# Mutating a nanobody against Photobacterium excisionase

Target, excisionase from Photobacterium: MMNIYQVEPNKWVSNVLIEAITGLTERRIKEYRMYAWQEGIHFKHASPKGTNGTTAKLMYNRIEIDRFFDNNKRVS

Starting nanobody binder, numbered sequentially along the chain: EVQLVESGGGVVQPGGSLRLSCAASGFTIYRYNMYWYRQAAGIERELIASILSNGVTNYVDSVKGRFTISRDNSENTMYLQMNSLRAEDTGLYYCAAISVGSGGRLIIYWGQGTLVTVSS

Computed backbone of the complex, before any changes:
């Protein structure tokens, strides 16, 4: 068998990947940002400099989000 | 019934310390992700610290190094040790337990809050 080169997804990823791996809608993800997740840990704004950007893109920490769901009862 | 009761708030000088408690009943705190929020007048509640069921702790930058979240599973109680308090820490402090329901919906249980006033 070929030596499979392990390619790890980036730690900080867009909402598209997070929606795909969690099954959550964008609206649900917003609830998580507001109540359960912390900026700087589970998500961050991609363009904090130059606040003239009208829509700062959100990036998500795949590792911390996986850890969050591994700790919830629905996974066990 | 699920119930969370905060205590330990009060009036303190800048630079002082307080320890808040969140006593839980109706569930076992180590099975849930537990959170501290605060709310200053005219501002929405903000999440400031969390302790996940596996014991991992997280803090917002404004409190890192000054506040410490912990829990005592035998007392079913979560704590927030607040050191080096500043006037901007004044507010109503809430604990919350958060779980994930069907469809990924957040289920949030709130305490009643305990008031912290930092004034000279």
């Amino acid at each position: 068998m070929m030596n499979i080169y392990q390619v790890e997804p980036n730690k900080w990823v867009s909402n598209v990947l997070i929606e795909a791996i969690t099954g959550l809608t964008e609206r649900r993800i917003k609830e998580y940002r507001m109540y359960a997740w912390q900026e700087g840990i589970h998500f961050k704004h991609a363009s904090p400099k130059g606040t003239n950007g009208t829509t700062a893109k959100l990036m998500y920490n795949r590792i911390e989000i996986d850890r969050f769901f591994d700790n919830n009862k629905r996974v066990s | 019934e699920v119930q969370l009761v905060e205590s330990g708030g009060g009036v303190v000088q800048p630079g002082g310390s307080l320890r808040l408690s969140c006593a839980a009943s109706g569930f076992t705190i180590y099975r849930y992700n537990m959170y501290w929020y605060r709310q200053a007048a005219g501002i929405e509640r903000e999440l400031i610290a969390s302790i996940l069921s596996n014991g991992v702790t997280n803090y917002v930058d404004s409190v890192k190094g000054r506040f410490t979240i912990s829990r005592d599973n035998s007392e079913n109680t979560m704590y927030l040790q607040m050191n080096s308090l500043r006037a901007e820490d004044t507010g109503l402090y809430y604990c919350a337990a958060i779980s994930v329901g069907s469809g990924g919906r957040l289920i949030i249980y709130w305490g009643q809050g305990t008031l912290v006033t930092v004034s000279s």

All structures here are computer models of the binder with its target, and all outcomes are predicted from them rather than measured.

## 1. R31K+G104L

Q: Binder Arg31 in CDR1 has no steady target contact, while Gly104 in CDR3 hydrogen-bonds through its backbone to target Tyr32. What does R31K+G104L do?

A: Predicted affinity is about the same, so the starting design stays. Lys31 also finds no steady partner. Leu104 keeps the backbone bond and lies against target Gly23 and Leu24, while binder Asn58 and Val100 pick up target Gln38 and Phe69, respectively. These added contacts bring no evident benefit.

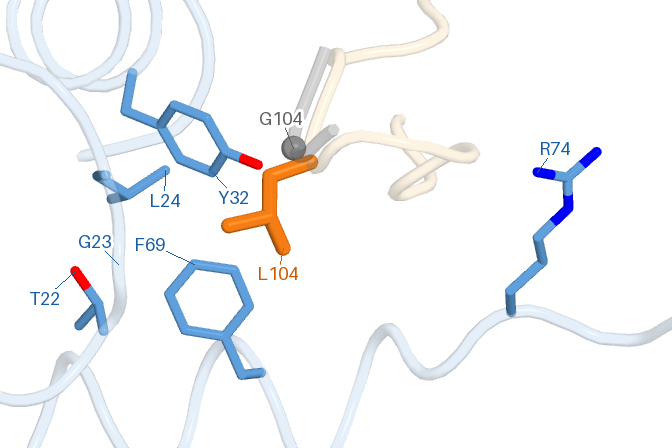
G104L is shown near target Gly23, Leu24 and Tyr32, with the old side chain gray, the new one orange and target residues blue. In every panel, a dashed line is a polar contact in that particular model; the discussion ignores those that don't recur across predictions.

## 2. V100I+G103D

Q: In the binder's CDR3, Val100 rests on target Asn72, and Gly103 grazes target Leu24 and Arg28. How does V100I+G103D fare?

A: Predicted binding is essentially unchanged, and neither mutation is kept. Ile100 reaches target Phe68 and Phe69 as well as Asn72, and Asp103 forms a salt bridge with target Arg28. The cost of stripping water from the charges or restricting a flexible glycine may offset these gains.

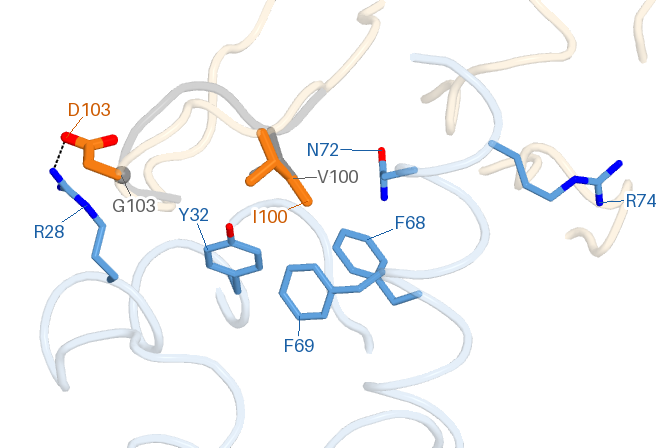
V100I+G103D is shown with target Arg28, Phe68, Phe69 and Asn72.

## 3. Y32G+Y35M

Q: In CDR1, binder Tyr32 has no steady target contact, while binder Tyr35 lies against target Ala36 and hydrogen-bonds to its backbone. What follows from Y32G+Y35M?

A: The mutant is predicted to bind far more weakly and is dropped. It cannot be placed reliably on the target, so its contacts are unknown. Methionine lacks the hydroxyl that probably makes the bond to Ala36, and glycine may also loosen CDR1.

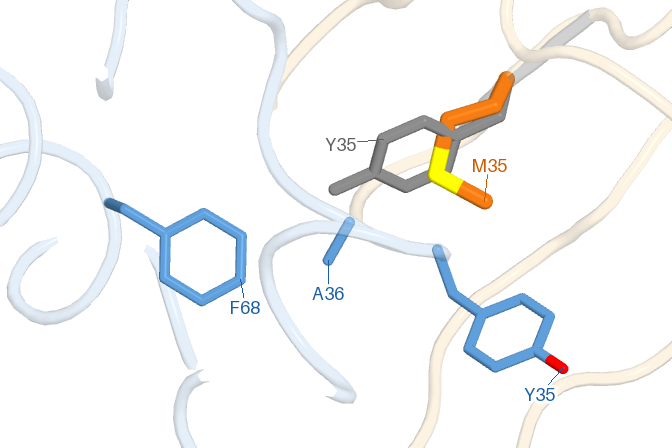
Y35M is overlaid on the earlier design's pose beside target Tyr35, Ala36 and Phe68.

## 4. I98L+G104L

Q: Binder Ile98 in CDR3 contacts target Tyr35 and Ala36, and the backbone of binder Gly104 bonds to target Tyr32. What is the effect of I98L+G104L?

A: The pair is predicted to impair binding and is not kept. The modelled placement is uncertain. Because G104L is tolerated in mutant 1, suspicion falls on I98L: leucine is the same size as isoleucine but branches differently, which may spoil the fit.

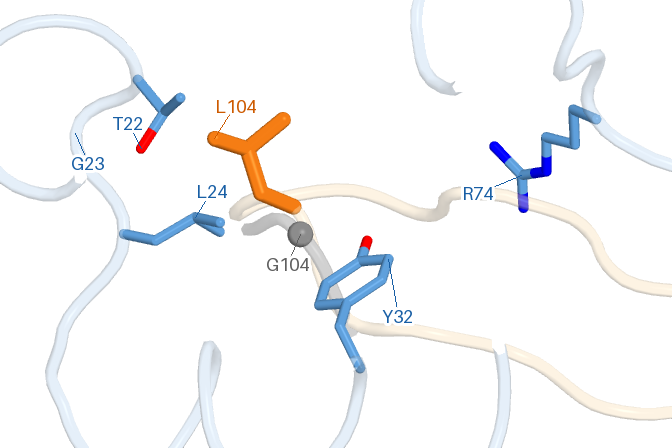
G104L appears with target Gly23, Leu24 and Tyr32.

## 5. S99G+L106R

Q: In the binder's CDR3, Ser99 brushes target Asn72, and Leu106 sits against target Tyr32 and Ala36. What happens with S99G+L106R?

A: Predicted affinity decreases sharply, and the mutant is discarded. No dependable arrangement of the complex emerges. Arginine would bring a charge onto a largely nonpolar patch, and glycine could make the loop floppier; either may be responsible.

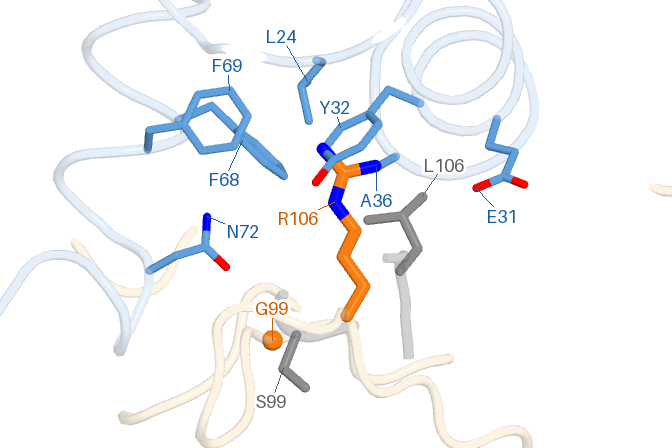
S99G+L106R is laid onto the earlier design's pose near target Tyr32, Ala36 and Asn72.

## 6. I98E+V100S

Q: Binder Ile98 touches target Tyr35 and Ala36, and binder Val100 touches target Asn72. How does the design respond to I98E+V100S?

A: It is predicted to bind much more weakly, so both mutations are left behind. The new contacts cannot be read with confidence. Replacing two branched hydrophobic side chains with charged and polar ones plausibly undermines the packing of CDR3.

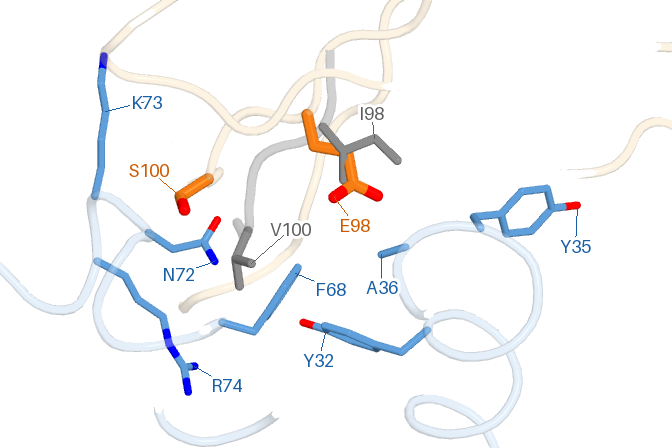
I98E+V100S is superimposed on the earlier design's pose with target Tyr35, Ala36 and Asn72.

## 7. I98N+I108F

Q: Binder Ile98 and Ile108 in CDR3 both lean on target Tyr35, and Ile98 also meets target Ala36. What comes of I98N+I108F?

A: The mutations are predicted to impair binding severely and are rejected. With no trustworthy placement, the reason is a guess: asparagine may be too polar for the face of the tyrosine ring, and phenylalanine too bulky for the space beside it.

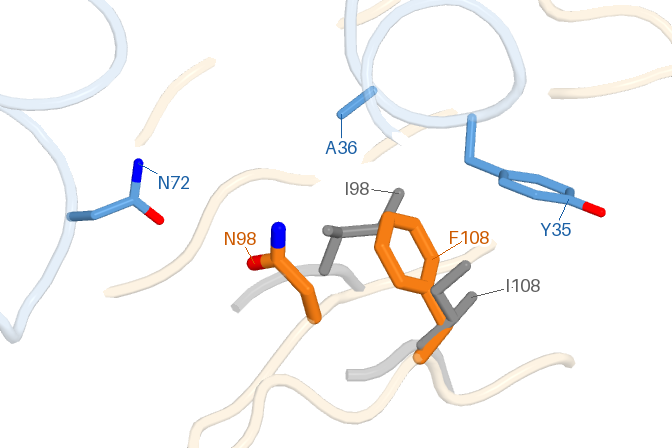
I98N+I108F is overlaid on the earlier design's pose next to target Tyr35 and Ala36.

## 8. V100A+I108L

Q: Binder Val100 meets target Asn72, and binder Ile108 meets target Tyr35. Where does V100A+I108L leave the design?

A: Predicted affinity decreases greatly, so the starting design remains the best design so far. The mutant's position on the target is unresolved. Both new residues are nonpolar but lack a branch at the beta carbon, next to the backbone, suggesting that shape matters as well as hydrophobicity.

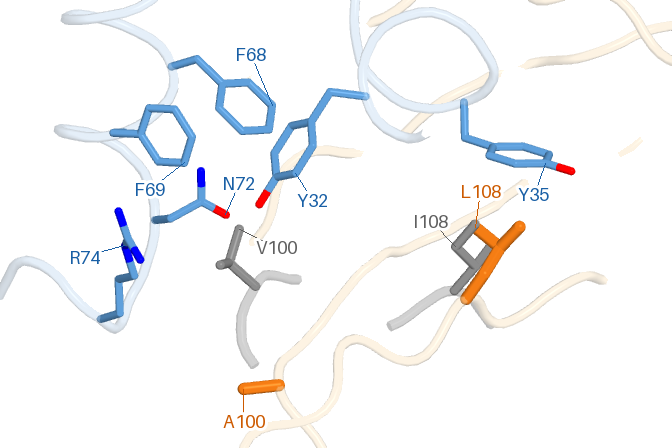
V100A+I108L is placed on the earlier design's pose near target Tyr35, Phe69 and Asn72.

## 9. V100M+R105E

Q: In the binder's CDR3, Val100 contacts target Asn72, and Arg105 lies against the similarly charged target Arg28. What does V100M+R105E do?

A: This mutant is predicted to bind more weakly and is set aside. Glutamate could in principle attract target Arg28, but the model is too uncertain to show such a pairing. Flexible methionine may fit less well than valine, or the arginine's packing may matter more than its charge.

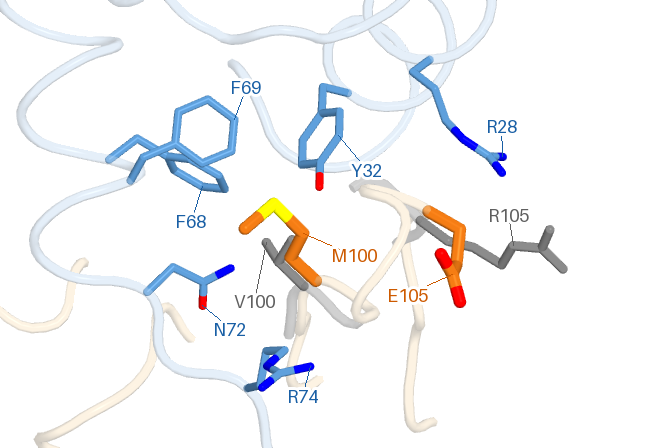
V100M+R105E is shown with target Arg28, Phe69 and Asn72.

## 10. G104D+I108W

Q: Binder Gly104 makes a backbone hydrogen bond to target Tyr32, and binder Ile108 rests on target Tyr35. How does G104D+I108W compare?

A: Predicted affinity decreases, and neither mutation carries forward. No reliable contacts can be assigned. Tryptophan may crowd target Tyr35, while aspartate would put a charge near nonpolar target Leu24.

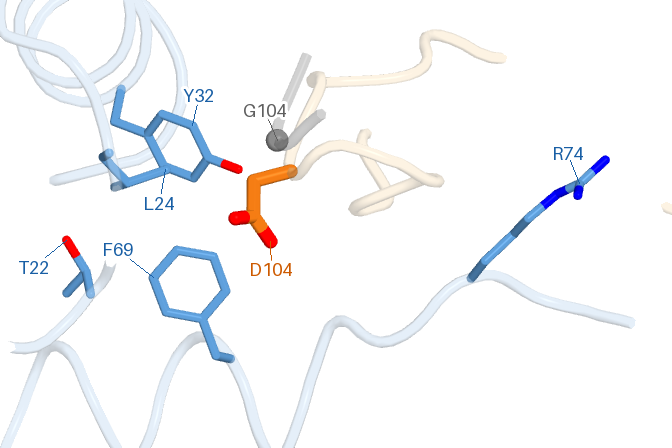
G104D appears beside target Thr22, Leu24 and Tyr32.

## 11. N33M+S53I

Q: Binder Asn33 in CDR1 skims target Phe68, Asn71 and Asn72, and binder Ser53 in CDR2 just reaches Asn71. What results from N33M+S53I?

A: The pair is predicted to improve binding and gives the best design so far. Met33 settles against target Phe68 and Asn72, while Ile53 lies on Asn72 and hydrogen-bonds to it through the binder backbone. Binder Leu52 gains contact with target Asn71, though binder Ile98 loses target Ala36. Larger nonpolar side chains seem to turn glancing contacts into close packing, but their separate shares are unknown.

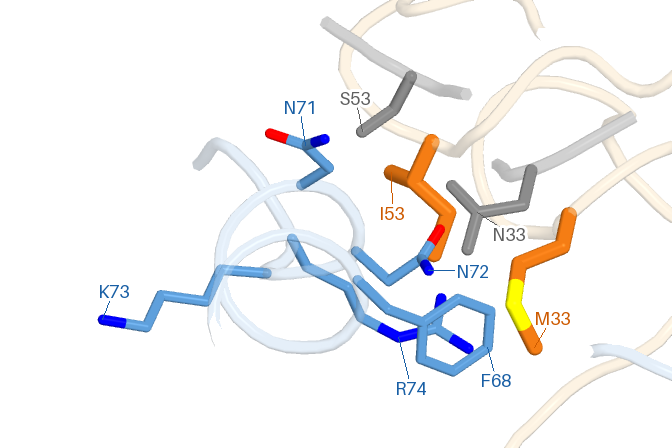
N33M+S53I is shown with target Phe68, Asn71 and Asn72.

## 12. I53S+N58G

Q: In the binder's CDR2, Ile53 now contacts and hydrogen-bonds to target Asn72, and Asn58 rests on target Ile41. What happens with I53S+N58G?

A: The mutant is predicted to bind more weakly, so mutant 11 stands. Ser53 bonds instead to the backbone of target Asn71, and Gly58 only grazes target Gln38. Binder Leu52 loses its packing with target Asn71, although binder Val100 gains target Tyr32. Thinner packing along CDR2 is a likely cause.

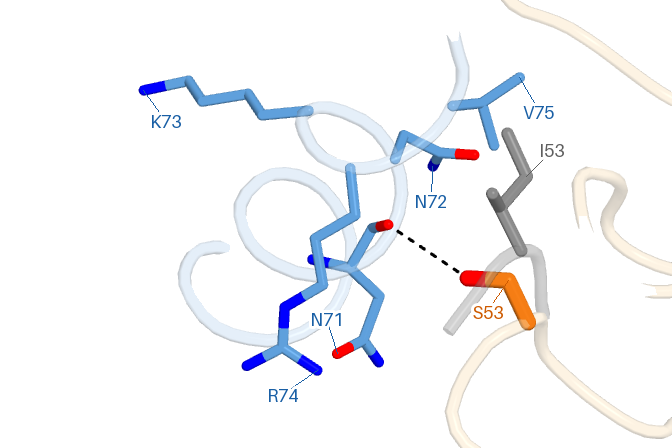
I53S is drawn near target Asn71, Asn72 and Lys73.

## 13. Y59K+R105Y

Q: Binder Tyr59 in CDR2 bonds through its backbone to target Gln38, and binder Arg105 lies along target Arg28. What is the effect of Y59K+R105Y?

A: The mutations are predicted to impair binding and are not adopted. Lys59 retains the backbone bond, and Tyr105 still lies against target Arg28, so the contacts do not explain the loss.

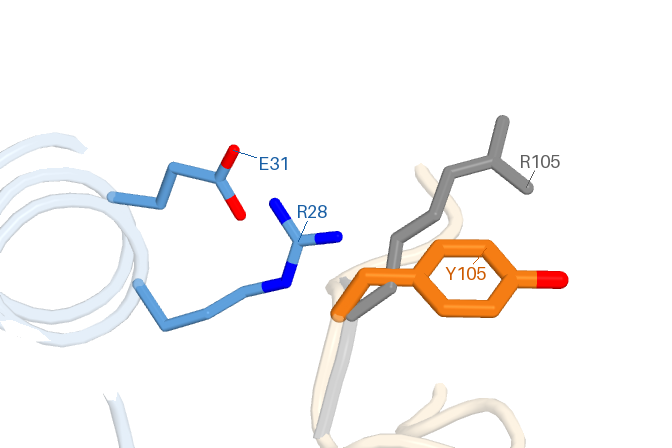
R105Y is shown beside target Arg28 and Glu31.

## 14. S99W+V100I

Q: In the best design so far, binder Ser99 lightly touches target Arg74, and binder Val100 lightly touches target Tyr32. How does S99W+V100I fare?

A: Predicted affinity increases, and both mutations are carried forward. Trp99 lies against target Arg74, and Ile100 against target Phe69. An aromatic ring suits arginine's flat, charged end, and isoleucine offers phenylalanine more nonpolar surface. Either could contribute, although V100I brings no net gain alongside G103D in mutant 2.

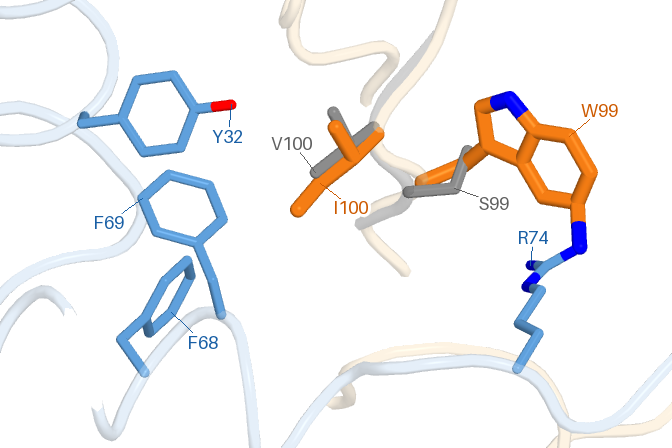
S99W+V100I appears with target Tyr32, Phe69 and Arg74.

## 15. L52M+N58S

Q: In the binder's CDR2, Leu52 contacts target Phe68, Asn71 and Asn72, while Asn58 now only brushes target Gln38 and Ile41. What does L52M+N58S do?

A: The mutant is predicted to bind more tightly and becomes the best design so far. Met52 keeps the same partners, and Ser58 hydrogen-bonds to target Gln38. The short hydroxyl side chain may suit that amide, though flexible methionine could also fit its patch more closely.

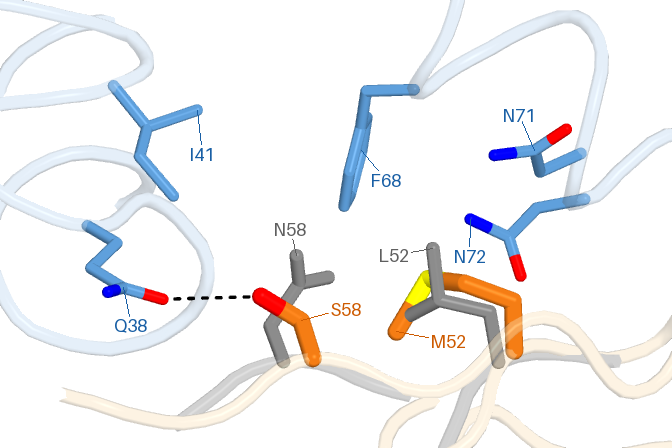
L52M+N58S is shown with target Gln38, Ile41, Phe68, Asn71 and Asn72.

## 16. Y59F+I108V

Q: Binder Tyr59 now has only a faint contact with target Gln38, and binder Ile108 sits on target Tyr35. What comes of Y59F+I108V?

A: Predicted affinity holds roughly steady, and mutant 15 is retained. Phe59 makes a backbone bond to target Gln38, and Val108 still meets target Tyr35. Valine preserves isoleucine's beta branch, which may explain why it is tolerated.

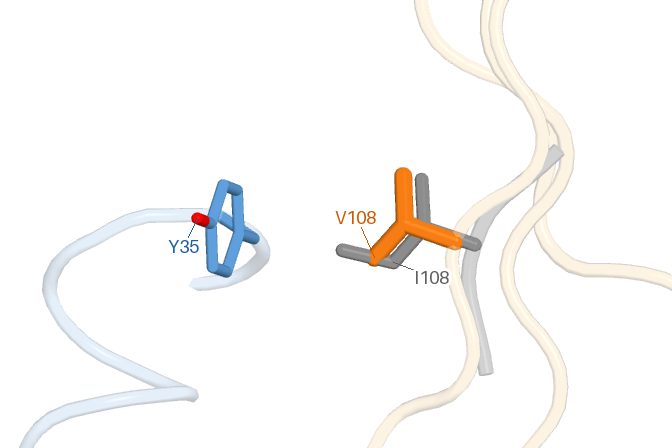
I108V is drawn next to target Tyr35.

## 17. W99S+G104L

Q: Binder Trp99 lies against target Arg74, and the backbone of binder Gly104 bonds to target Tyr32. How does W99S+G104L compare?

A: It is predicted to bind about as tightly and is not kept. Ser99 scarcely reaches target Arg74, while Leu104 keeps the backbone bond and adds contact with target Leu24. Either the tryptophan contributes little, or the leucine makes up for its loss.

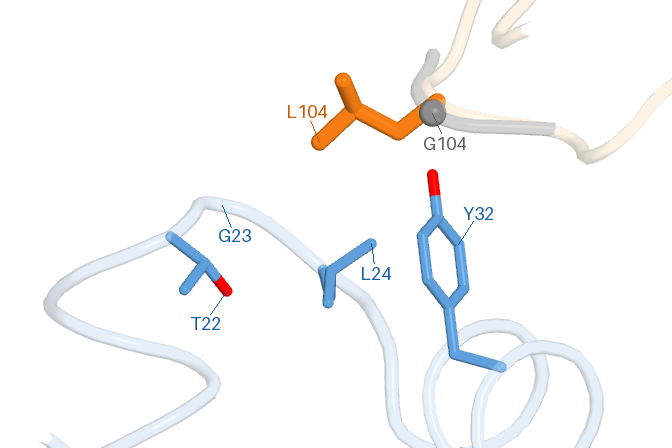
G104L is shown among target Thr22, Gly23, Leu24 and Tyr32.

## 18. R31E+Y59A

Q: Binder Arg31 now hydrogen-bonds through its backbone to target Arg74, and binder Tyr59 grazes target Gln38. What follows from R31E+Y59A?

A: Predicted binding hardly changes, and neither mutation is adopted. Glu31 makes only slight contact with target Arg74, with no salt bridge despite the opposite charges, and Ala59 still grazes target Gln38. Both binder side chains appear to be peripheral.

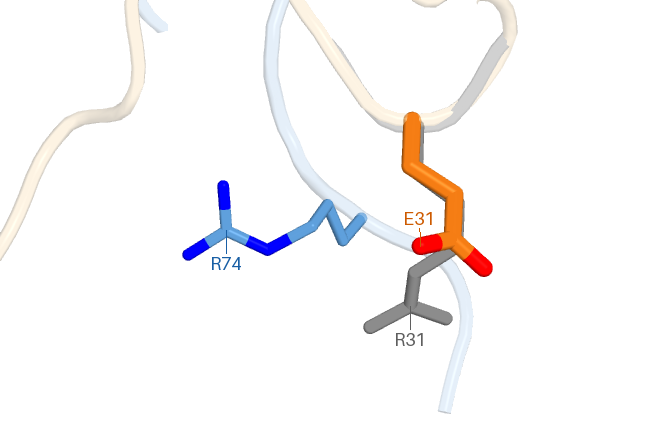
R31E appears beside target Arg74.

## What this target wants from a binder

The best design overall is mutant 15, carrying N33M+L52M+S53I+N58S+S99W+V100I. It is predicted to bind far more tightly than the starting design, with moderate confidence in the modelled interface.

Its sequence: EVQLVESGGGVVQPGGSLRLSCAASGFTIYRYMMYWYRQAAGIERELIASIMINGVTSYVDSVKGRFTISRDNSENTMYLQMNSLRAEDTGLYYCAAIWIGSGGRLIIYWGQGTLVTVSS

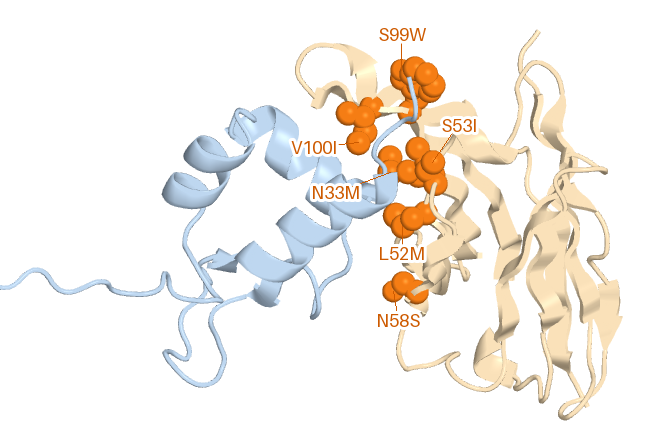
The whole final complex shows the target in pale blue and the binder in pale orange, with side chains that differ from the start as orange spheres.

Around target Tyr32, Tyr35 and Ala36, the predictions favor nonpolar packing supported by hydrogen bonds. Binder Tyr35 and framework Tyr37 bond to the target backbone, and the backbone of binder Gly104 bonds to target Tyr32. The binder's CDR3 does best with isoleucine at 98, leucine at 106, and isoleucine or valine at 108.

Along target Phe68, Phe69, Asn71 and Asn72, they favor methionine at binder positions 33 and 52 and isoleucine at 53 and 100, with binder Asn54 hydrogen-bonding to Asn71. A small polar residue, binder Ser58, suits target Gln38. Binder Trp99 covers target Arg74 but can be given up when Leu104 is present. Because mutations come in pairs, these single-position preferences remain inferences.

The predictions disfavor mutants that remove binder Tyr35, put polar or charged residues at 98, 100 or 106, or abandon beta branching at 98, 100 or 108. Both mutants that replace binder Arg105 also fare worse. Mutants adding a negative charge near target Arg28 or Arg74 show no predicted gain, so a close fit looks more useful here than matching charges.